# Shaping a nanobody against a DUF488 protein

The target was a DUF488 domain-containing protein from a Clostridiaceae bacterium.

Target sequence, possibly a single domain: MITTSYMANYRKFGNRTPVCIMRWKPKYFDGIYFSSLAPSSENLSSYKDGRISFGTFHDDMLKQLEVLNPREVLHQLEQLGSDIVLLCTCKDYEHCHRKIVADWLSKELNIEIKEL

Starting nanobody, numbered sequentially along the chain: QVQLQESGGGLVQAGGSLRLSCAASGRISDIDVMGWYRQAPGKERELVATILKGGRANYADSVRGRFTIARDNAKNTVYLQMNSLNPEDTAVYYCNAIWVDPEPGKLTKYWGQGTQVTVSS

Folding the sequences together gives this model.
Amino acid sequence: MITTSYMANYRKFGNRTPVCIMRWKPKYFDGIYFSSLAPSSENLSSYKDGRISFGTFHDDMLKQLEVLNPREVLHQLEQLGSDIVLLCTCKDYEHCHRKIVADWLSKELNIEIKEL
Amino acid sequence: QVQLQESGGGLVQAGGSLRLSCAASGRISDIDVMGWYRQAPGKERELVATILKGGRANYADSVRGRFTIARDNAKNTVYLQMNSLNPEDTAVYYCNAIWVDPEPGKLTKYWGQGTQVTVSS
């Protein structure tokens, strides 16, 4: 189904389709780049440069997600494979947009999404 | 624009094997995922298998261990080897290709016209 992880945890992906949700393309990545779930470049750079808090980053990410239909997003992801892992590079799940996306899908669709 | 042409369907007895082929032409360099779906009479179209450019494959639980998807990038062709077929595998099988546009919210899908697979008991 759908799980989350980070790039360096690749040994745990198994046969899951790796789906990267970042603005930039990581080197040596053999999976799918799915940028519609990535934060805008401005929001990401502002957060990484310390110009905004994680709270502001989170709220801005949610505003971005609000224009999407969560059931349609789930349908799109499921067309990429039967089992999906949503990825970014940050090891710290609690301060990563992948958690924001997972929580949004879980709440809107009443499904469970686990970090690997 | 991508065009997909399936072949290899037919009638086979239970326990038998078939190999489906899907030749891709056109703007194929952008294709991220190729795969197979199937639709049995009275049922919704369901995903069977996917394969990425790098060869990573994923399978539906119902076909795992019996079906193998493979990609020949030199021929722009995807194959589905179907072994140990049973009557529940009877369906129209559709080749599918997906381009995941880097622009947010855009997933472009291409379909073949389908090839019938019939498994008799």

All structures and binding effects here were predicted by computation, and none was measured.

## CDR2 and CDR3 at the target surface

The first candidate combined R56G+L107F. In CDR2, R56 had formed a salt bridge with target D30, hydrogen-bonded to the target's G14 backbone and rested on its P18. In CDR3, L107 had lain against target Q76 and Q79. The variant's predicted engagement with the target faded sharply, and no reliable bound arrangement emerged. Glycine cannot replace arginine's side-chain interactions, and phenylalanine may have crowded the target helix, so either could have been responsible.

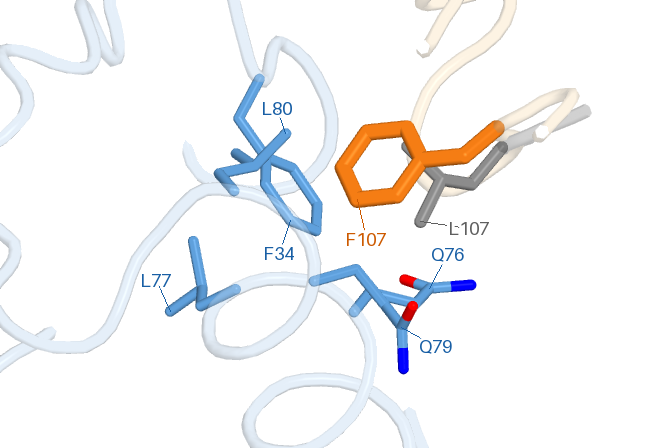
L107F beside target F34, Q76 and Q79, with the old side chain gray, the new one orange and target residues blue. Each close-up shows one of several predicted models, with close polar atoms joined by dashes; the text goes by what most predictions agree on, which may be fewer bonds.

R56Y+P104S replaced the same arginine along with a CDR3 proline that had grazed target S36. With this pair, the modelled association seemed to deteriorate severely. The nanobody could not be placed with confidence. Tyrosine lacks arginine's charge and flexibility, a plausible cost, though removing the proline could also have loosened CDR3.

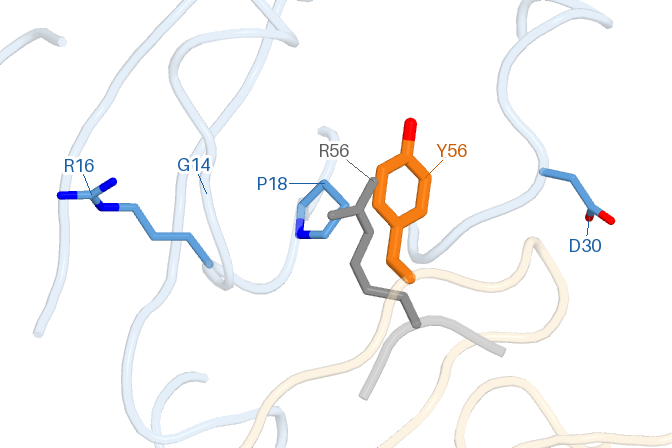
R56Y among target G14, R16, P18 and D30.

Y59W+G105R altered two peripheral residues: Y59 in CDR2 had brushed target S82, and G105 in CDR3 had brushed target S36 and Q76. The computed effect was a large reduction in engagement relative to the starting design. No convincing complex formed. Both substitutions added bulk, perhaps more than these positions could hold, since a light contact need not mean spare room.

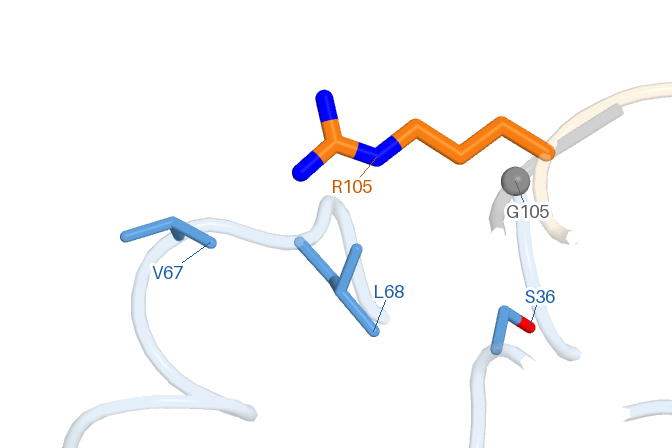
G105R with target S36, V67 and L68.

T50G+I98V trimmed two side chains. T50 in CDR2 had lightly touched target T17 and Q79 through G81, while I98 in CDR3 had leaned on target Q79. This variant's engagement was predicted to fall steeply, and its position on the target was uncertain. The smaller residues may have left gaps over the target helix. The starting sequence remained the working design.

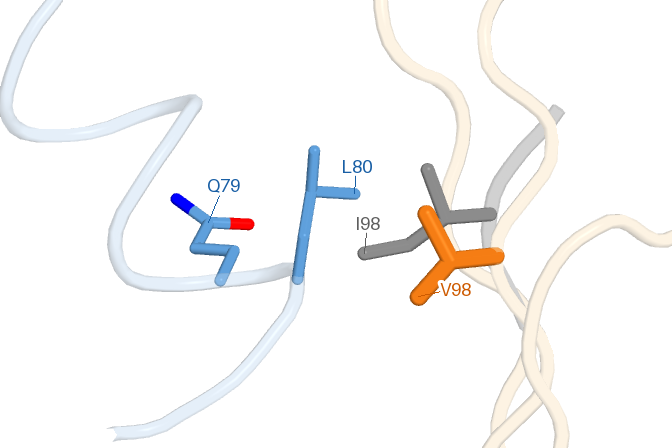
I98V next to target Q79 and L80.

## CDR3 between the target's Q79 helix and S35

D101E+K109S changed two CDR3 residues. D101 had made no steady target contact, whereas K109 had both lain against and hydrogen-bonded to target Q79. With these substitutions, the predicted association seemed to improve, and the candidate became the working design. S109 kept the hydrogen bond, and E101 still had no steady partner. Elsewhere, T50 gained a hydrogen bond to the target's L80 backbone, the G105 backbone bonded to target S36, and L107 reached target F34. The benefit may have come from this resettling, although neither substitution was tested alone.

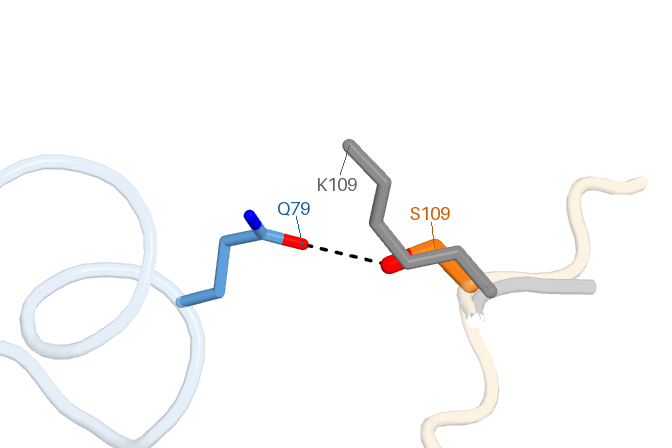
K109S beside target Q79.

V33F+I98L came next. V33 in CDR1 had sat against target I32, and I98 now contacted target Q79 and L80. The predicted effect was much weaker engagement than in the working design. No dependable binding geometry was found. Both positions stayed hydrophobic, suggesting that size or branching mattered at one or both.

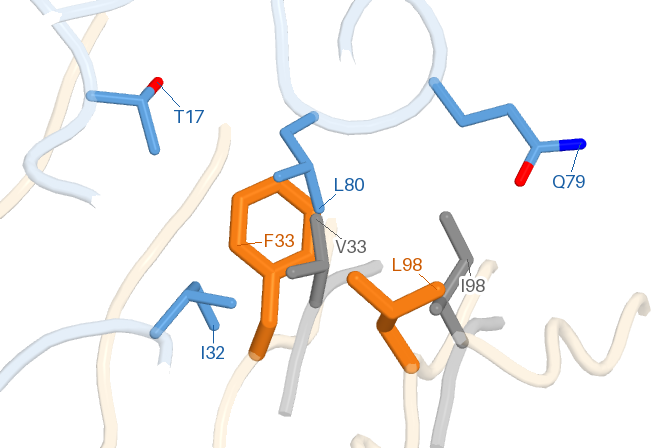
V33F+I98L with target T17, I32, Q79 and L80.

Y59I+L107P replaced the tyrosine bordering target S82 and the leucine nestled among target F34, Q76, Q79 and L80. The variant's expected engagement dropped greatly, leaving no trustworthy model of the complex. Proline would sacrifice leucine's reach and constrain the backbone, a reasonable explanation, but Y59I could have contributed.

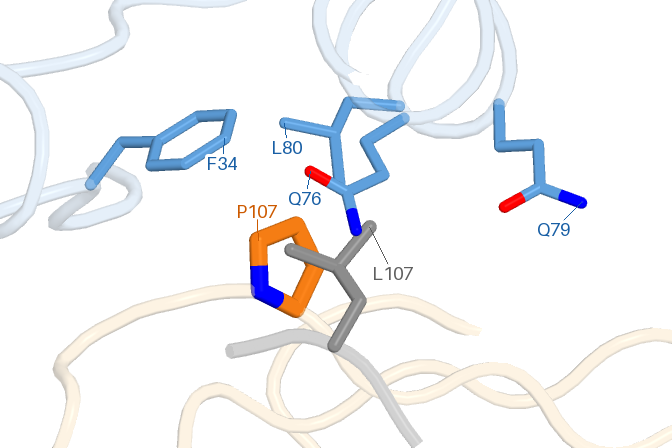
L107P amid target F34, Q76, Q79 and L80.

P102Y+G105S changed the middle of CDR3. In the working design, P102 had only skimmed target S35, and the G105 backbone had hydrogen-bonded to target S36. With this pair, the modelled association seemed to strengthen, and both substitutions were carried forward. Y102 hydrogen-bonded to the backbone of target M22 and R23, lay against target K25, Y33 and S35, and bonded to that serine through its own backbone. S105 met target F34 and formed hydrogen bonds with target S35 and S36, while I98 lost contact with target L80. Exposed backbone groups probably made this surface receptive to hydroxyl-bearing side chains, with tyrosine reaching far and serine fitting close in.

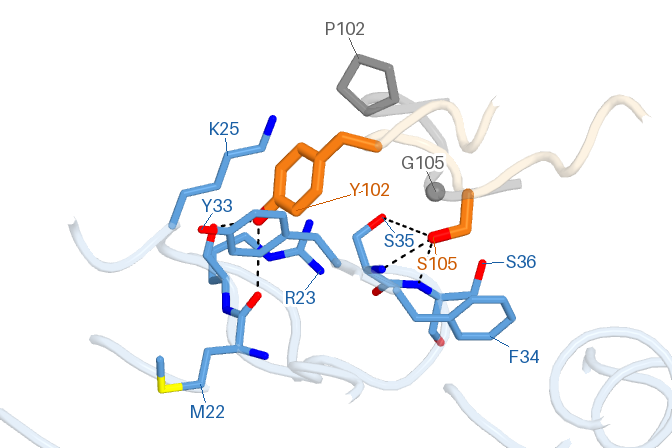
P102Y+G105S with target M22, R23, K25 and Y33 through S36.

## CDR2 and the target's G81–D83 loop

N58Y+P104L involved a well-connected CDR2 residue. N58 had hydrogen-bonded to the backbone of target N15, S82 and D83 and rested against target G81 and S82, whereas P104 had just grazed target S35. The computed effect on engagement was a severe loss. No credible bound arrangement remained, possibly because an aromatic ring could not fit where asparagine had bridged the target's loops.

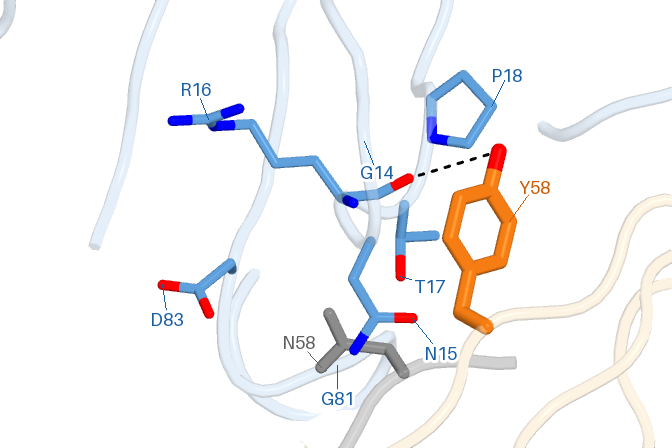
N58Y with target G14 through P18, G81 and D83.

A57H+N58Y+S105Y replaced that asparagine again, together with A57, which had skimmed target N15, and S105, which had engaged target F34 through S36. This variant's predicted engagement also faded sharply, and its placement was unresolved. The recurrence of N58Y was consistent with crowding at position 58, but all three side chains had grown.

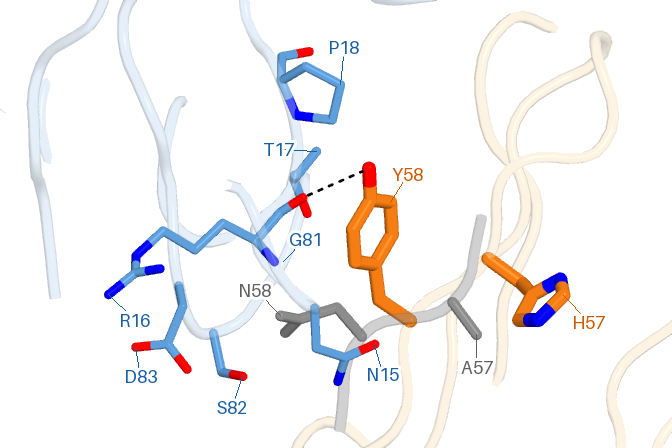
A57H+N58Y near target N15 through P18 and G81 through D83.

N58P+Y59P removed the bridging asparagine and a tyrosine at the fringe of target S82 and D83. With these adjacent prolines, the modelled association seemed to deteriorate, and the working design stayed unchanged. P58 touched target N15, the P59 backbone bonded to target S82, and T50 settled against target G81. These contacts apparently did not offset the lost hydrogen bonds or the constraints on the backbone.

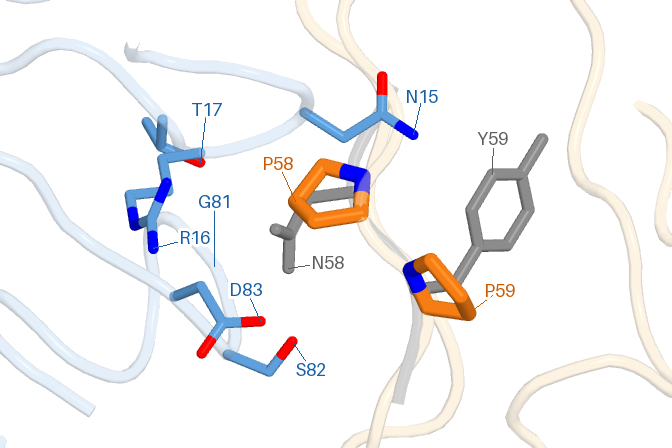
N58P+Y59P with target N15 through T17 and G81 through D83.

N58S+P104T+S109K shortened the asparagine between the target's N15 and S82 loops, replaced the proline near target S35, and restored lysine where S109 had bonded to target Q79. The predicted effect was improved engagement, making this the working design. S58 hydrogen-bonded to the target's S82 backbone, T104 brushed target S35 and S36, and K109 kept the bond to target Q79. T50 gained contact with target G81 and I98 with target L80, while the backbone of framework residue A60 bonded to target S82. Y102 lost its bond to target M22 and its packing against target K25 and S35. A smaller residue at 58 may have let its neighbors approach more closely, though its contribution was not isolated.

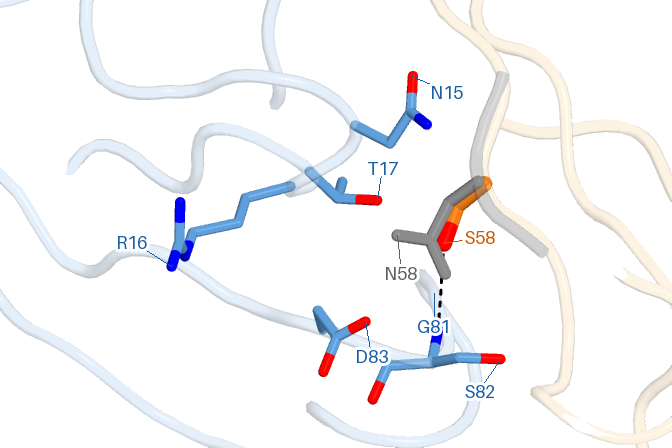
N58S with target N15 through T17 and G81 through D83.

## The target's G14–P18 and I32–S36 segments

A57L+S105Q enlarged the alanine grazing target N15 and the serine that had rested on target F34 and S36 while bonding to the target backbone at S35 and S36. The variant's engagement was predicted to weaken greatly. L57 still hardly reached target N15. Q105 contacted target F34 and S35 but lacked the bond to target S36. Although binder D32 gained contact with target I32, V100 lost it, T50 left target G81, and Y102 lost its bond to target R23. The longer glutamine may have displaced CDR3.

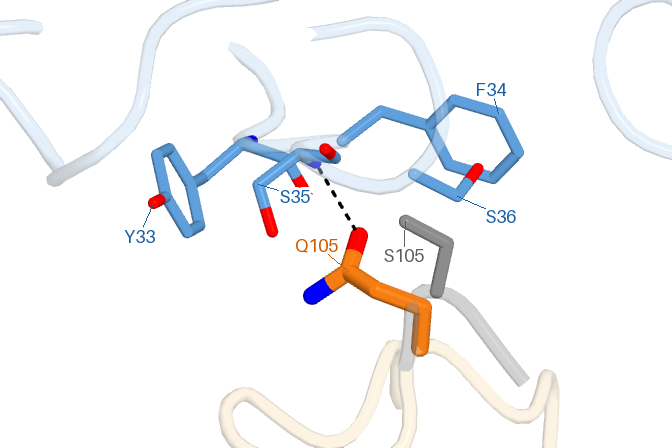
S105Q beside target Y33 through S36.

R56V+V100W followed. At this stage R56 had bonded to the target's G14 backbone and leaned on its P18, while V100 in CDR3 had covered target I32. With these substitutions, the computed association seemed to deteriorate drastically. No well-defined complex emerged. Tryptophan may have been too large for valine's place, and valine at 56 offered no side-chain hydrogen bond.

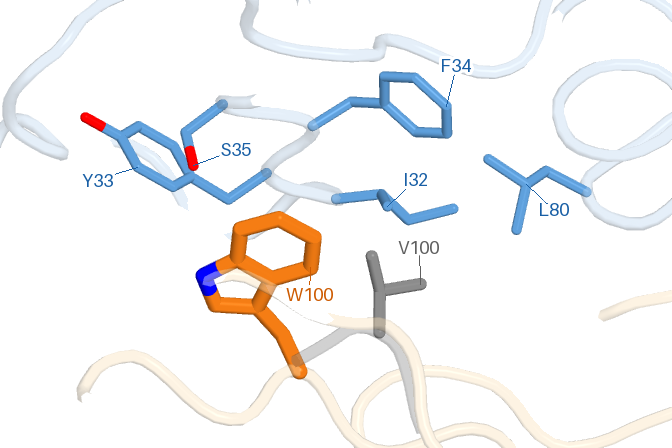
V100W with target I32 through S35 and L80.

A57G+S105N+L107R changed the alanine near target N15, the serine along target F34 through S36, and the leucine against target Q76 and Q79. The expected effect was far poorer engagement than in the working design. G57 remained marginal, N105 touched target F34 and bonded to target S36, and R107 lay against target F34 and Q76. Binder D32 gained contact with target I32, and T50 bonded to the target's L80 backbone. However, I98, V100 and K109 lost interactions with target L80, I32 and Q79, respectively. A larger residue at 105 or a charge beside this hydrophobic patch may have disturbed the loop's fit.

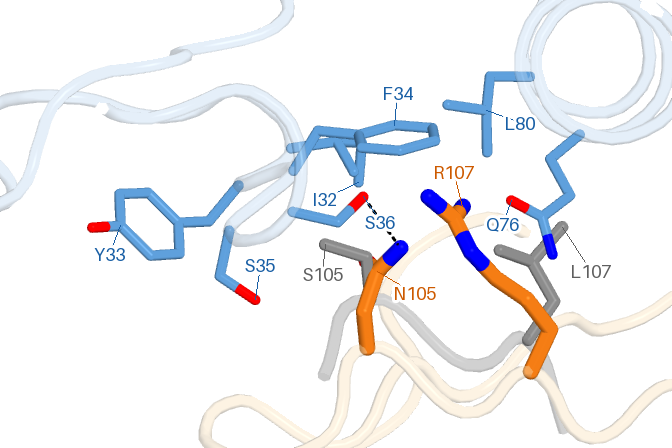
S105N+L107R with target I32 through S36, Q76 and L80.

L52N+R56N placed two asparagines in CDR2. L52 had rested on target T17 and I32, and R56 had engaged target G14 and P18. The variant's predicted engagement remained about steady, and the working design was retained. N52 only brushed target T17 and P18, but N56 bonded to the target's R16 backbone and lay against its R16 and T17. Binder D32, A57 and S58 gained interactions with target I32, N15 and G81, respectively, while V33 left target I32, and L47 and T50 left target G81. Gains and losses apparently balanced, so arginine at 56 was replaceable in this setting.

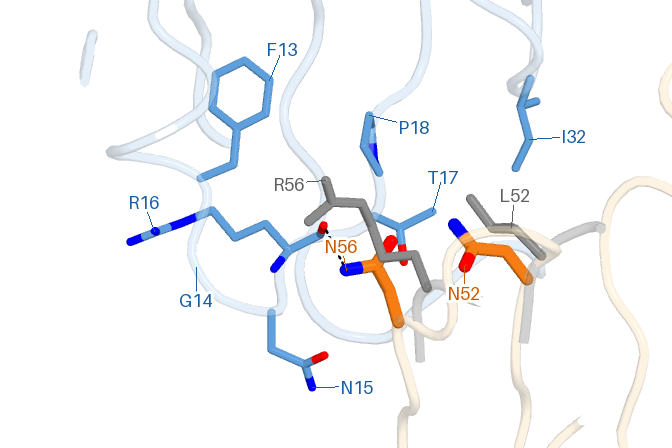
L52N+R56N with target F13 through P18 and I32.

## The interface as a whole

The best design carried N58S+D101E+P102Y+P104T+G105S, with position 109 returned to lysine. It was predicted to engage far better than the starting nanobody, and its interface was modelled with confidence.

Final sequence: QVQLQESGGGLVQAGGSLRLSCAASGRISDIDVMGWYRQAPGKERELVATILKGGRASYADSVRGRFTIARDNAKNTVYLQMNSLNPEDTAVYYCNAIWVEYETSKLTKYWGQGTQVTVSS

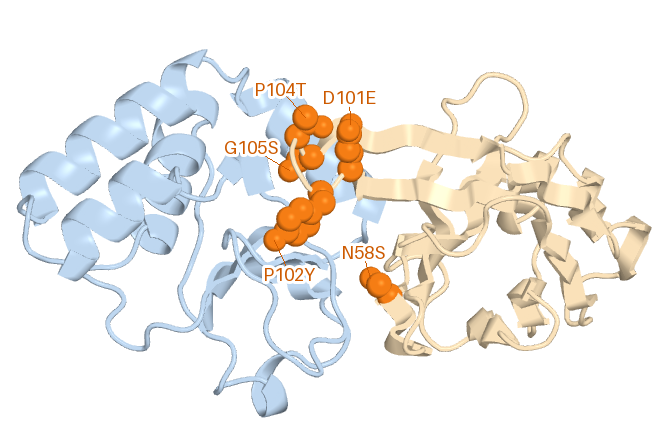
The final complex, with the target pale blue, the binder pale orange and side chains that differ from the start shown as orange spheres.

The predictions favored a binder with moderately sized aliphatic side chains at the center of the interface: V33, L52 and V100 around target I32, and I98 and L107 along the target's Q76–L80 helix. Beside them, L47 and T50 covered target G81.

Around that center, they favored hydrogen bonds, often to the target backbone. Tyrosine at 102 and serine at 105 together suited the surface around target S35, while a small polar residue at 58 suited target S82. Position 56 accommodated arginine or, alongside L52N, asparagine, both of which bonded to the target backbone. Either lysine or serine at 109 could bond to target Q79, and framework R64 kept a salt bridge with target D83.

The predictions disfavored candidates with tyrosine or proline at 58, residues larger than serine at 105, aromatic bulk at 33 or 100, or the tested replacements of I98 and L107. Because substitutions always came in groups, these preferences remained inferences about individual positions.